# A minibinder for Meloidogyne BAG family molecular chaperone regulator 1

The target is BAG family molecular chaperone regulator 1 from Meloidogyne, possibly a single domain of the full protein. Its site is a mostly helical surface with an adjoining loop. All structures and binding effects described here are predicted by computation, and none is measured in a laboratory.

Target sequence: MFLIFKHNTTEFKIQIKVGNNNEGNEEIEEGESSESLPSTLGELRKQISQKTQCDITTMKLIKKGKFIIAPMEESLENLGFNENDKILVIGGSSKIDEGKEILIKYEKTHLTKLNGIFKEIDEDLSEMERNFLEGEMLNEMLRRMEKRLNEFTEHSLQHLEAIDALNIYTDNSIEEQNQRNRERRKTLVDNIQELLRANDKNILRFEQYKKSLEFPDLKP

Starting binder, 65 residues: RRRRRRRRRRRLLRLAREQLAQLRAFLRENPDDDDDIRASVRRMARMLQDFLYDESNDDDDDDDE

Computed backbone of the complex, before any changes:
Amino acid sequence: MFLIFKHNTTEFKIQIKVGNNNEGNEEIEEGESSESLPSTLGELRKQISQKTQCDITTMKLIKKGKFIIAPMEESLENLGFNENDKILVIGGSSKIDEGKEILIKYEKTHLTKLNGIFKEIDEDLSEMERNFLEGEMLNEMLRRMEKRLNEFTEHSLQHLEAIDALNIYTDNSIEEQNQRNRERRKTLVDNIQELLRANDKNILRFEQYKKSLEFPDLKP
Amino acid sequence: RRRRRRRRRRRLLRLAREQLAQLRAFLRENPDDDDDIRASVRRMARMLQDFLYDESNDDDDDDDE
Repeated sequence: MFLIFKHNTTEFKIQIKVGNNNEGNEEIEEGESSESLPSTLGELRKQISQKTQCDITTMKLIKKGKFIIAPMEESLENLGFNENDKILVIGGSSKIDEGKEILIKYEKTHLTKLNGIFKEIDEDLSEMERNFLEGEMLNEMLRRMEKRLNEFTEHSLQHLEAIDALNIYTDNSIEEQNQRNRERRKTLVDNIQELLRANDKNILRFEQYKKSLEFPDLKP
Repeated sequence: RRRRRRRRRRRLLRLAREQLAQLRAFLRENPDDDDDIRASVRRMARMLQDFLYDESNDDDDDDDE
């Protein structure tokens, strides 16, 4: 007996053993390889899991709008299947990757802010270079900009230390997850190091601007 | 010495308020100017506003000026 399964956008067939003696001739000539046909709900769930990556224990099976709820050892002949019945499979196979969630949260919270602060410093420095300030107000704004540039470096270095201290490995994580999370952490570090290099260029740009003022200035 | 710093600070606050008022008046009186010019003036005004805000947070007394 064949059942038709649908999970997301994919559709596939699994042949099951209906218990007539079940040996209907299909047992002898099963169309797919020599494997045993599933005869219990647990065996059927295992084959569905192999094709969909859904978790065997949490997947939901729906026939004609009704959940199929039975013990894993329940015989499939007791579940009222007919030839070519369509069964909807609902479930995800995603293991929780705690290291990924930590890194994504750090990026959204801290790297986004750091990028914004860099942009504000960069644009404010561009505006100062248009010489809209003079005299004592200019001197005070120069002092404040220097502090902002230096604090950005300090804060960025603190973030690099904090990222190195993040616990991106757990006892339940697998090596494939760990490797991907090392790559994610490296990308986050590289982004902050790029911001540090860009801020160093703005420090040099700021010192060149101060030097270009050369001024004395101005007092009447 | 503390008196010189307070007097200098009061001068800076006055200058910042006067320049901020001029920049805000420019924006009101020139709504049709080039977007780049208006964006530059808004950023100038924001820098002065940030200075004024930071100085008010550093005071023991608010706004006695």

The site comprises acidic E120, E123, D124, E127, E136 and E140, basic R130 and R144, and nonpolar M128, M137 and M141, plus F132 and L133 in the loop. Throughout, residues numbered 120 or above are the target's, and those up to 65 are the binder's. Each design is made from and compared with the reference, the best design so far, which is initially the starting binder.

## Helix 2 and its neighbours on helix 1

The first design, M44->S + M47->N + L48->V, sends computed binding sharply down. In the reference, M44 rests on target F132, M47 lies against D124, M128 and F132, and L48 meets M137. The variant has no reliable placement. Shorter side chains probably leave this patch poorly covered, though no single swap can be blamed.

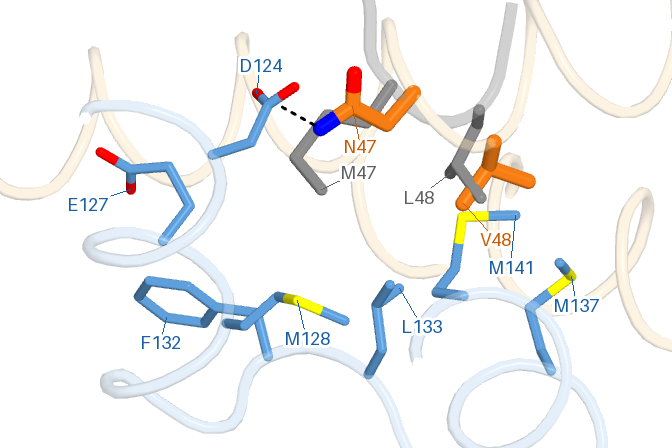
M47->N + L48->V near target M128, F132 and M137, with old side chains gray, new ones orange and target residues blue. Here and below, any dashes link polar atoms that lie close in one sampled model; only those that persist from model to model count as bonds in the text.

For S40->Y + M47->I, the predicted effect is strongly negative. The original S40 hydrogen-bonds to target E127, and where the new residues sit is uncertain. Tyrosine may crowd that spot, or branched isoleucine may fail to follow the surface as flexible methionine does.

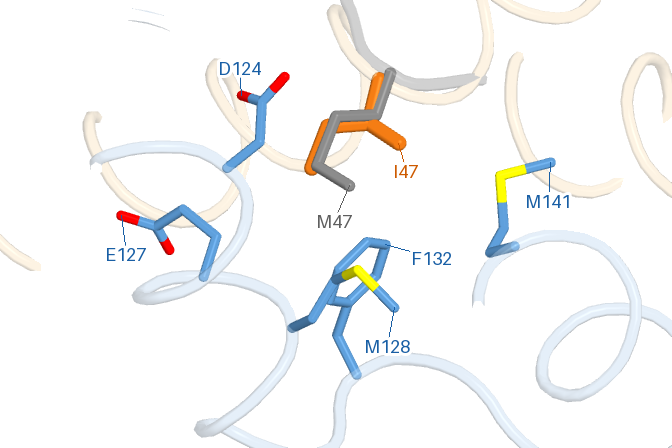
M47->I beside target D124, M128 and F132.

With R8->H + R43->K, computed binding goes down. On helix 1, R8's salt bridge to target E140 gives way to a glancing contact with E136. On helix 2, R43 bridges to E120, E123 and D124, whereas lysine only leans against E127. Binder S40 and M44 gain contacts with R130, apparently too little compensation. Arginine's broad charged tip plausibly suits clustered acids better.

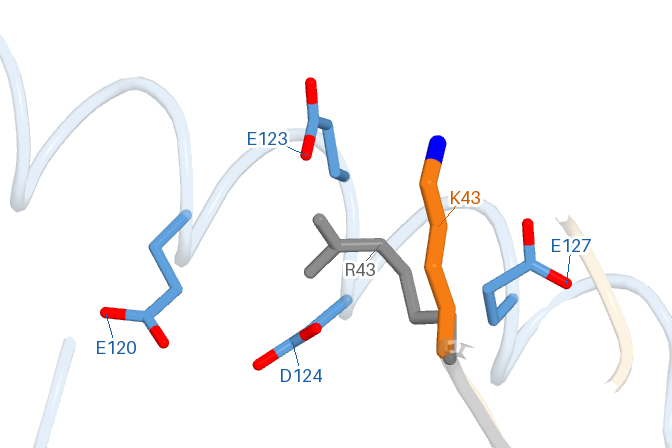
R43->K among target E120, E123, D124 and E127.

R46->F + L48->Y has a large negative predicted effect. Phenylalanine cannot make R46's salt bridges to target E120 and D124, and tyrosine brings a ring and a hydroxyl to where leucine meets M137. With no dependable bound arrangement, either swap could be responsible.

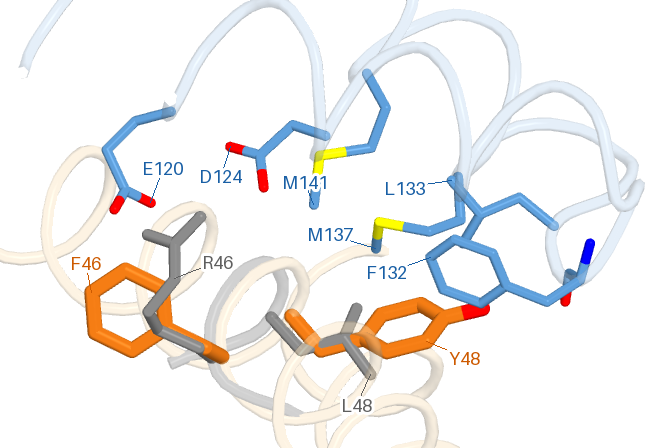
R46->F + L48->Y, overlaid on the reference pose, near target E120, D124, F132 and M137.

## The far end of helix 2 and the target loop

Computed binding drops steeply with L48->Q + F51->D + E55->R. The reference's F51 lies across target M137, E140, M141 and R144, with L48 also on M137. The variant's position is unresolved, but polar replacements likely sacrifice this packing. Any relief from removing the like-charge pairing of E55 and target E140 is evidently insufficient.

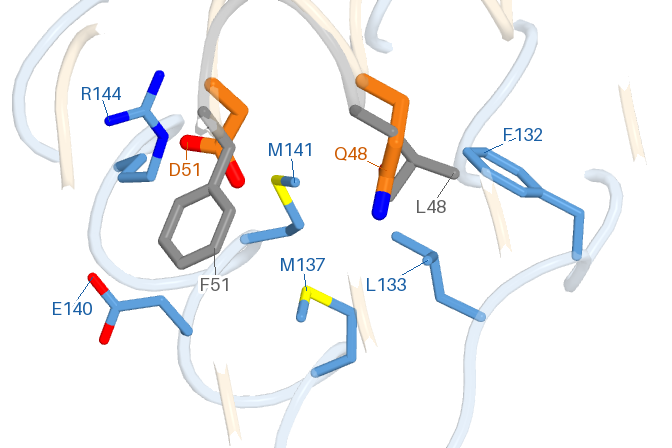
L48->Q + F51->D, overlaid on the reference pose, against target M137, E140, M141 and R144.

The predicted effect of M44->L + E55->W is negative. Leucine keeps position 44, the neighbour of target F132, nonpolar, and tryptophan removes an acid near E140. Neither is an obvious chemical mismatch, and without a trustworthy pose the contacts do not explain the decline.

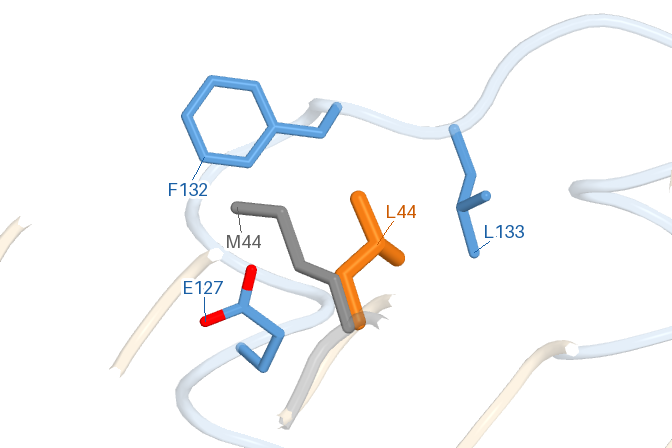
M44->L near target E127, F132 and L133.

D54->W + E55->N also takes computed binding down. Tryptophan cannot replace the charge in D54's salt bridge to target R144. That loss may outweigh neutralizing position 55, although the new side chains cannot be placed with confidence.

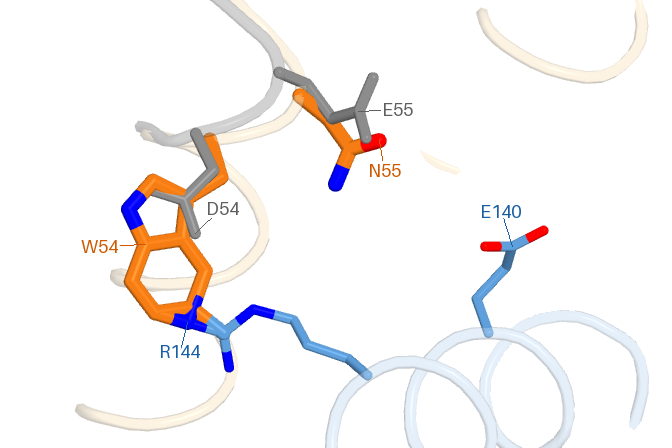
D54->W + E55->N beside target E140 and R144.

## The middle of helix 2 and the acidic cluster

With R46->H + M47->R, computed binding falls a long way. Histidine, mostly neutral, is a doubtful substitute in R46's salt bridges to target E120 and D124. Arginine at 47 puts a charge where methionine covers M128 and F132. Both are plausible costs, but no clear binding geometry emerges.

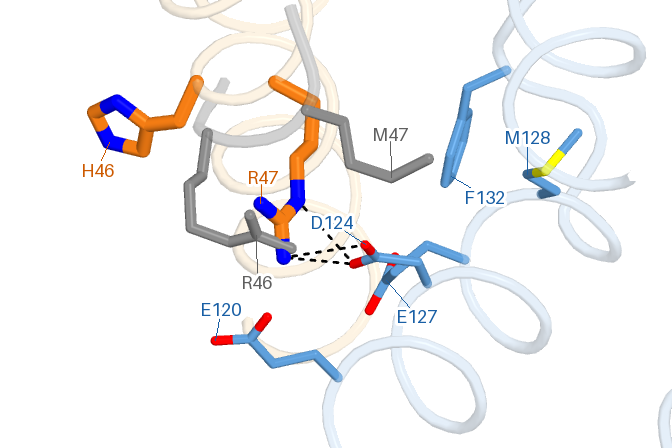
R46->H + M47->R near target E120, D124, M128 and F132.

The single swap M44->Q has a positive predicted effect, and this design becomes the reference. Glutamine keeps the contact with target F132 while also lying against E127 and hydrogen-bonding to it. Elsewhere, R43 loses its salt bridge to E120. Position 44 straddles nonpolar and acidic surfaces, which probably suits glutamine's hydrocarbon stem and amide tip.

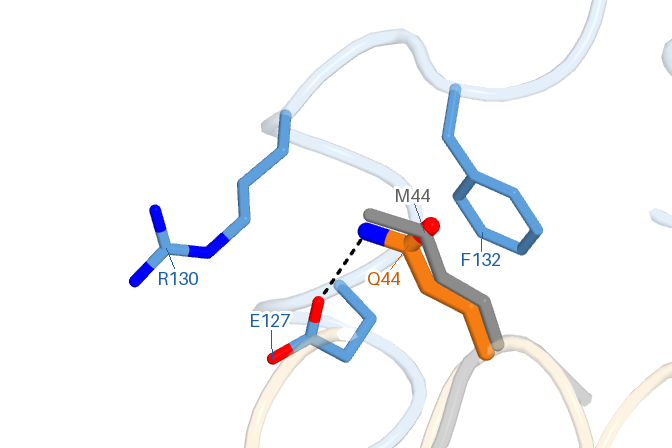
M44->Q with target E127, R130 and F132.

R8->M + M47->Q + D54->S brings computed binding far down. In the current reference R8 only grazes target E136 and E140, so the likelier costs are a polar amide against M128 and F132 and the loss of D54's pairing with R144. The variant's placement is too uncertain to confirm this.

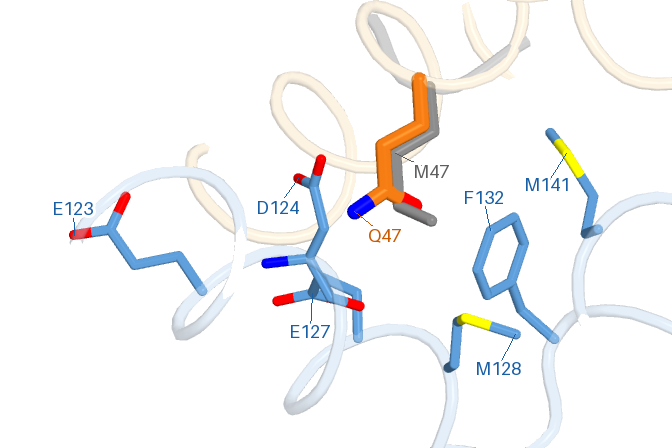
M47->Q, overlaid on the reference pose, near target D124, M128, F132 and M141.

With A16->G + R46->K + E65->A, computed binding goes up, and all three swaps join Q44 in the reference. Position 16 on helix 1 skims target M137 before and after. R46 by now only brushes E120, and its replacement has no stable partner. Loop position 65 has none in either form. R43 gains a hydrogen bond to the E120 backbone, but the swapped residues' own contacts do not explain the gain.

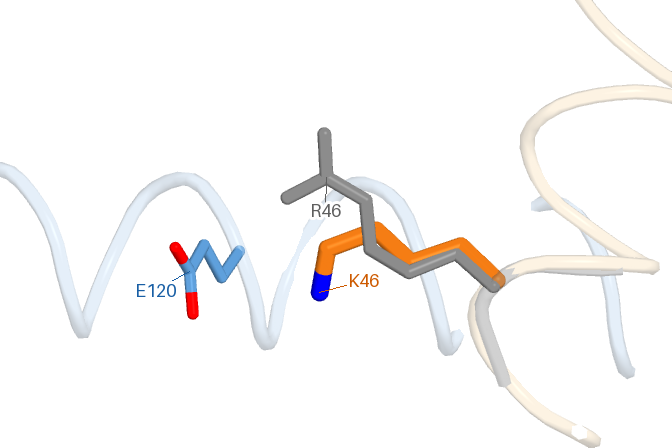
R46->K near target E120.

The predicted effect of R43->S + Q44->V + M47->N is heavily negative. Serine lacks the reach and charge for R43's salt bridges to target E123 and D124, valine cannot reproduce Q44's hydrogen bond to E127, and asparagine offers less nonpolar surface to M128, F132 and M141. These combined losses may be why no convincing pose appears.

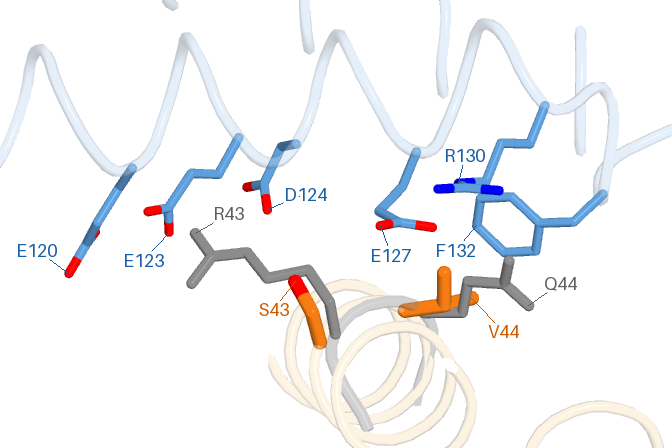
R43->S + Q44->V, overlaid on the reference pose, facing target E123, D124, E127 and F132.

## The interface edges and the methionine patch

R8->K + R10->K leaves computed binding essentially unchanged, so the reference stays. R8 forms a salt bridge with target E140 in this reference, while K8 holds no lasting contact, and neither residue at 10 engages the target steadily. The R8 bridge therefore looks dispensable, hinting that R43->K is the costlier half of R8->H + R43->K.

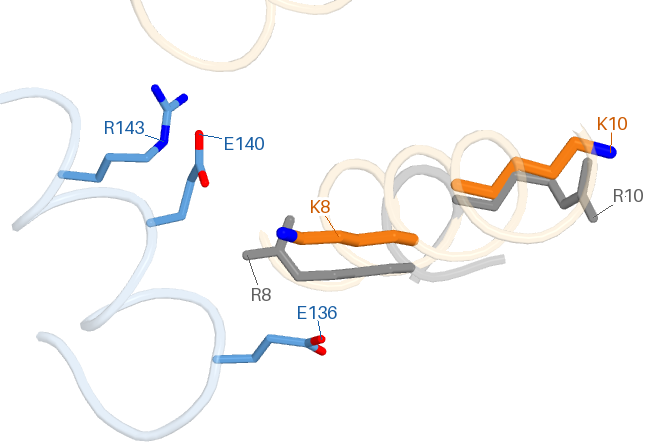
R8->K + R10->K with target E136, E140 and R143.

For D33->A + L48->F, the predicted effect is positive, and both swaps enter the reference. Loop position 33 has no steady target contact either way. Where leucine meets only M137, phenylalanine reaches F132, L133, M137 and M141. R43 and K46 gain salt bridges to E120, while Q19 loses its hydrogen bond to the F132 backbone and D50 comes close to like-charged D124. Broader nonpolar packing is the likely benefit, though the swap is not tested alone. The earlier drop with similarly sized tyrosine may reflect its hydroxyl or the accompanying R46->F.

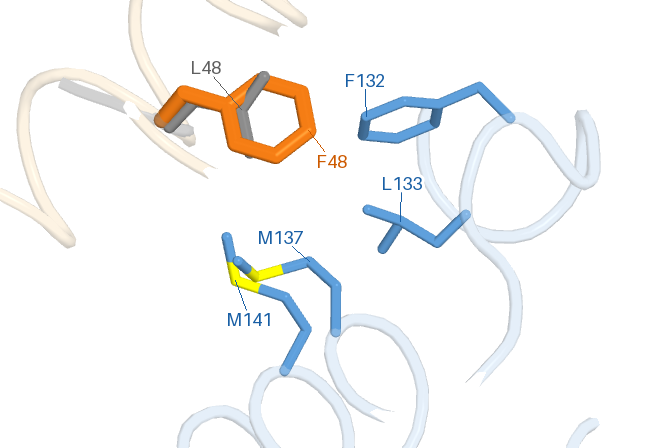
L48->F against target F132, L133, M137 and M141.

D58->A has a roughly neutral predicted effect and is not carried forward. Neither side chain at this helix 2 position makes persistent contact with the target, consistent with the lack of change.

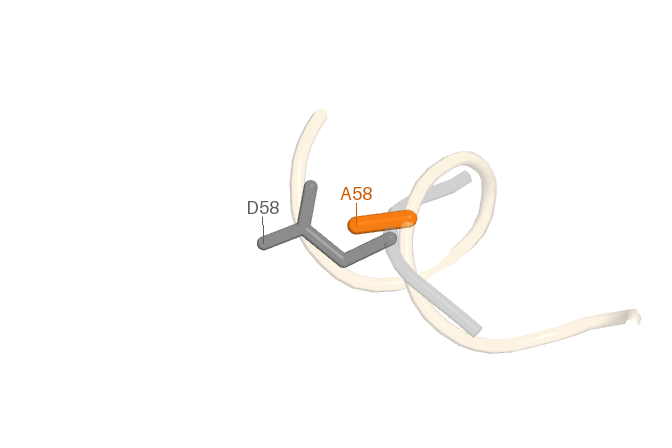
D58->A, with no target residue close enough to be drawn.

## The whole interface

The best design carries A16->G + D33->A + M44->Q + R46->K + L48->F + E65->A. Its computed binding is far above that of the starting binder, and its interface is confidently predicted.

Final sequence: RRRRRRRRRRRLLRLGREQLAQLRAFLRENPDADDDIRASVRRQAKMFQDFLYDESNDDDDDDDA

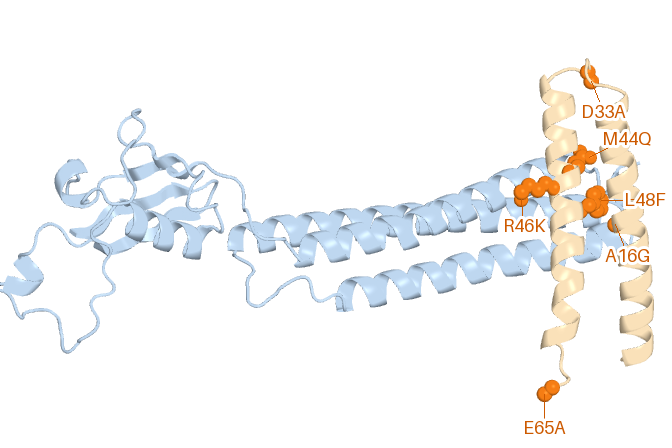
The final complex, with the target pale blue, the binder pale orange and side chains that differ from the start as orange spheres.

The predictions favor an interface carried by binder helix 2, with a nonpolar center of methionine at 47 and phenylalanines at 48 and 51 covering target M128, F132, L133, M137 and M141. Around it, they favor arginine at 43 for the E120, E123 and D124 cluster and glutamine at 44 between E127 and F132. Serine at 40 for E127 and aspartate at 54 for R144 also appear worth keeping. Helix 1 adds R11 at E136 and L12 around M137, both untested, while positions 8, 10 and 46 accept lysine and 58 accepts alanine.

Among the favored residues, only Q44 is supported by an isolated swap, so the cautions rest on combinations. Computed binding goes down in every design that replaces M47, R43 or D54, or puts a polar group at 48 or 51, making these the changes to avoid. The like-charge pairs of binder D50 with target D124 and binder E55 with target E140 remain open questions, since neither binder residue is changed on its own.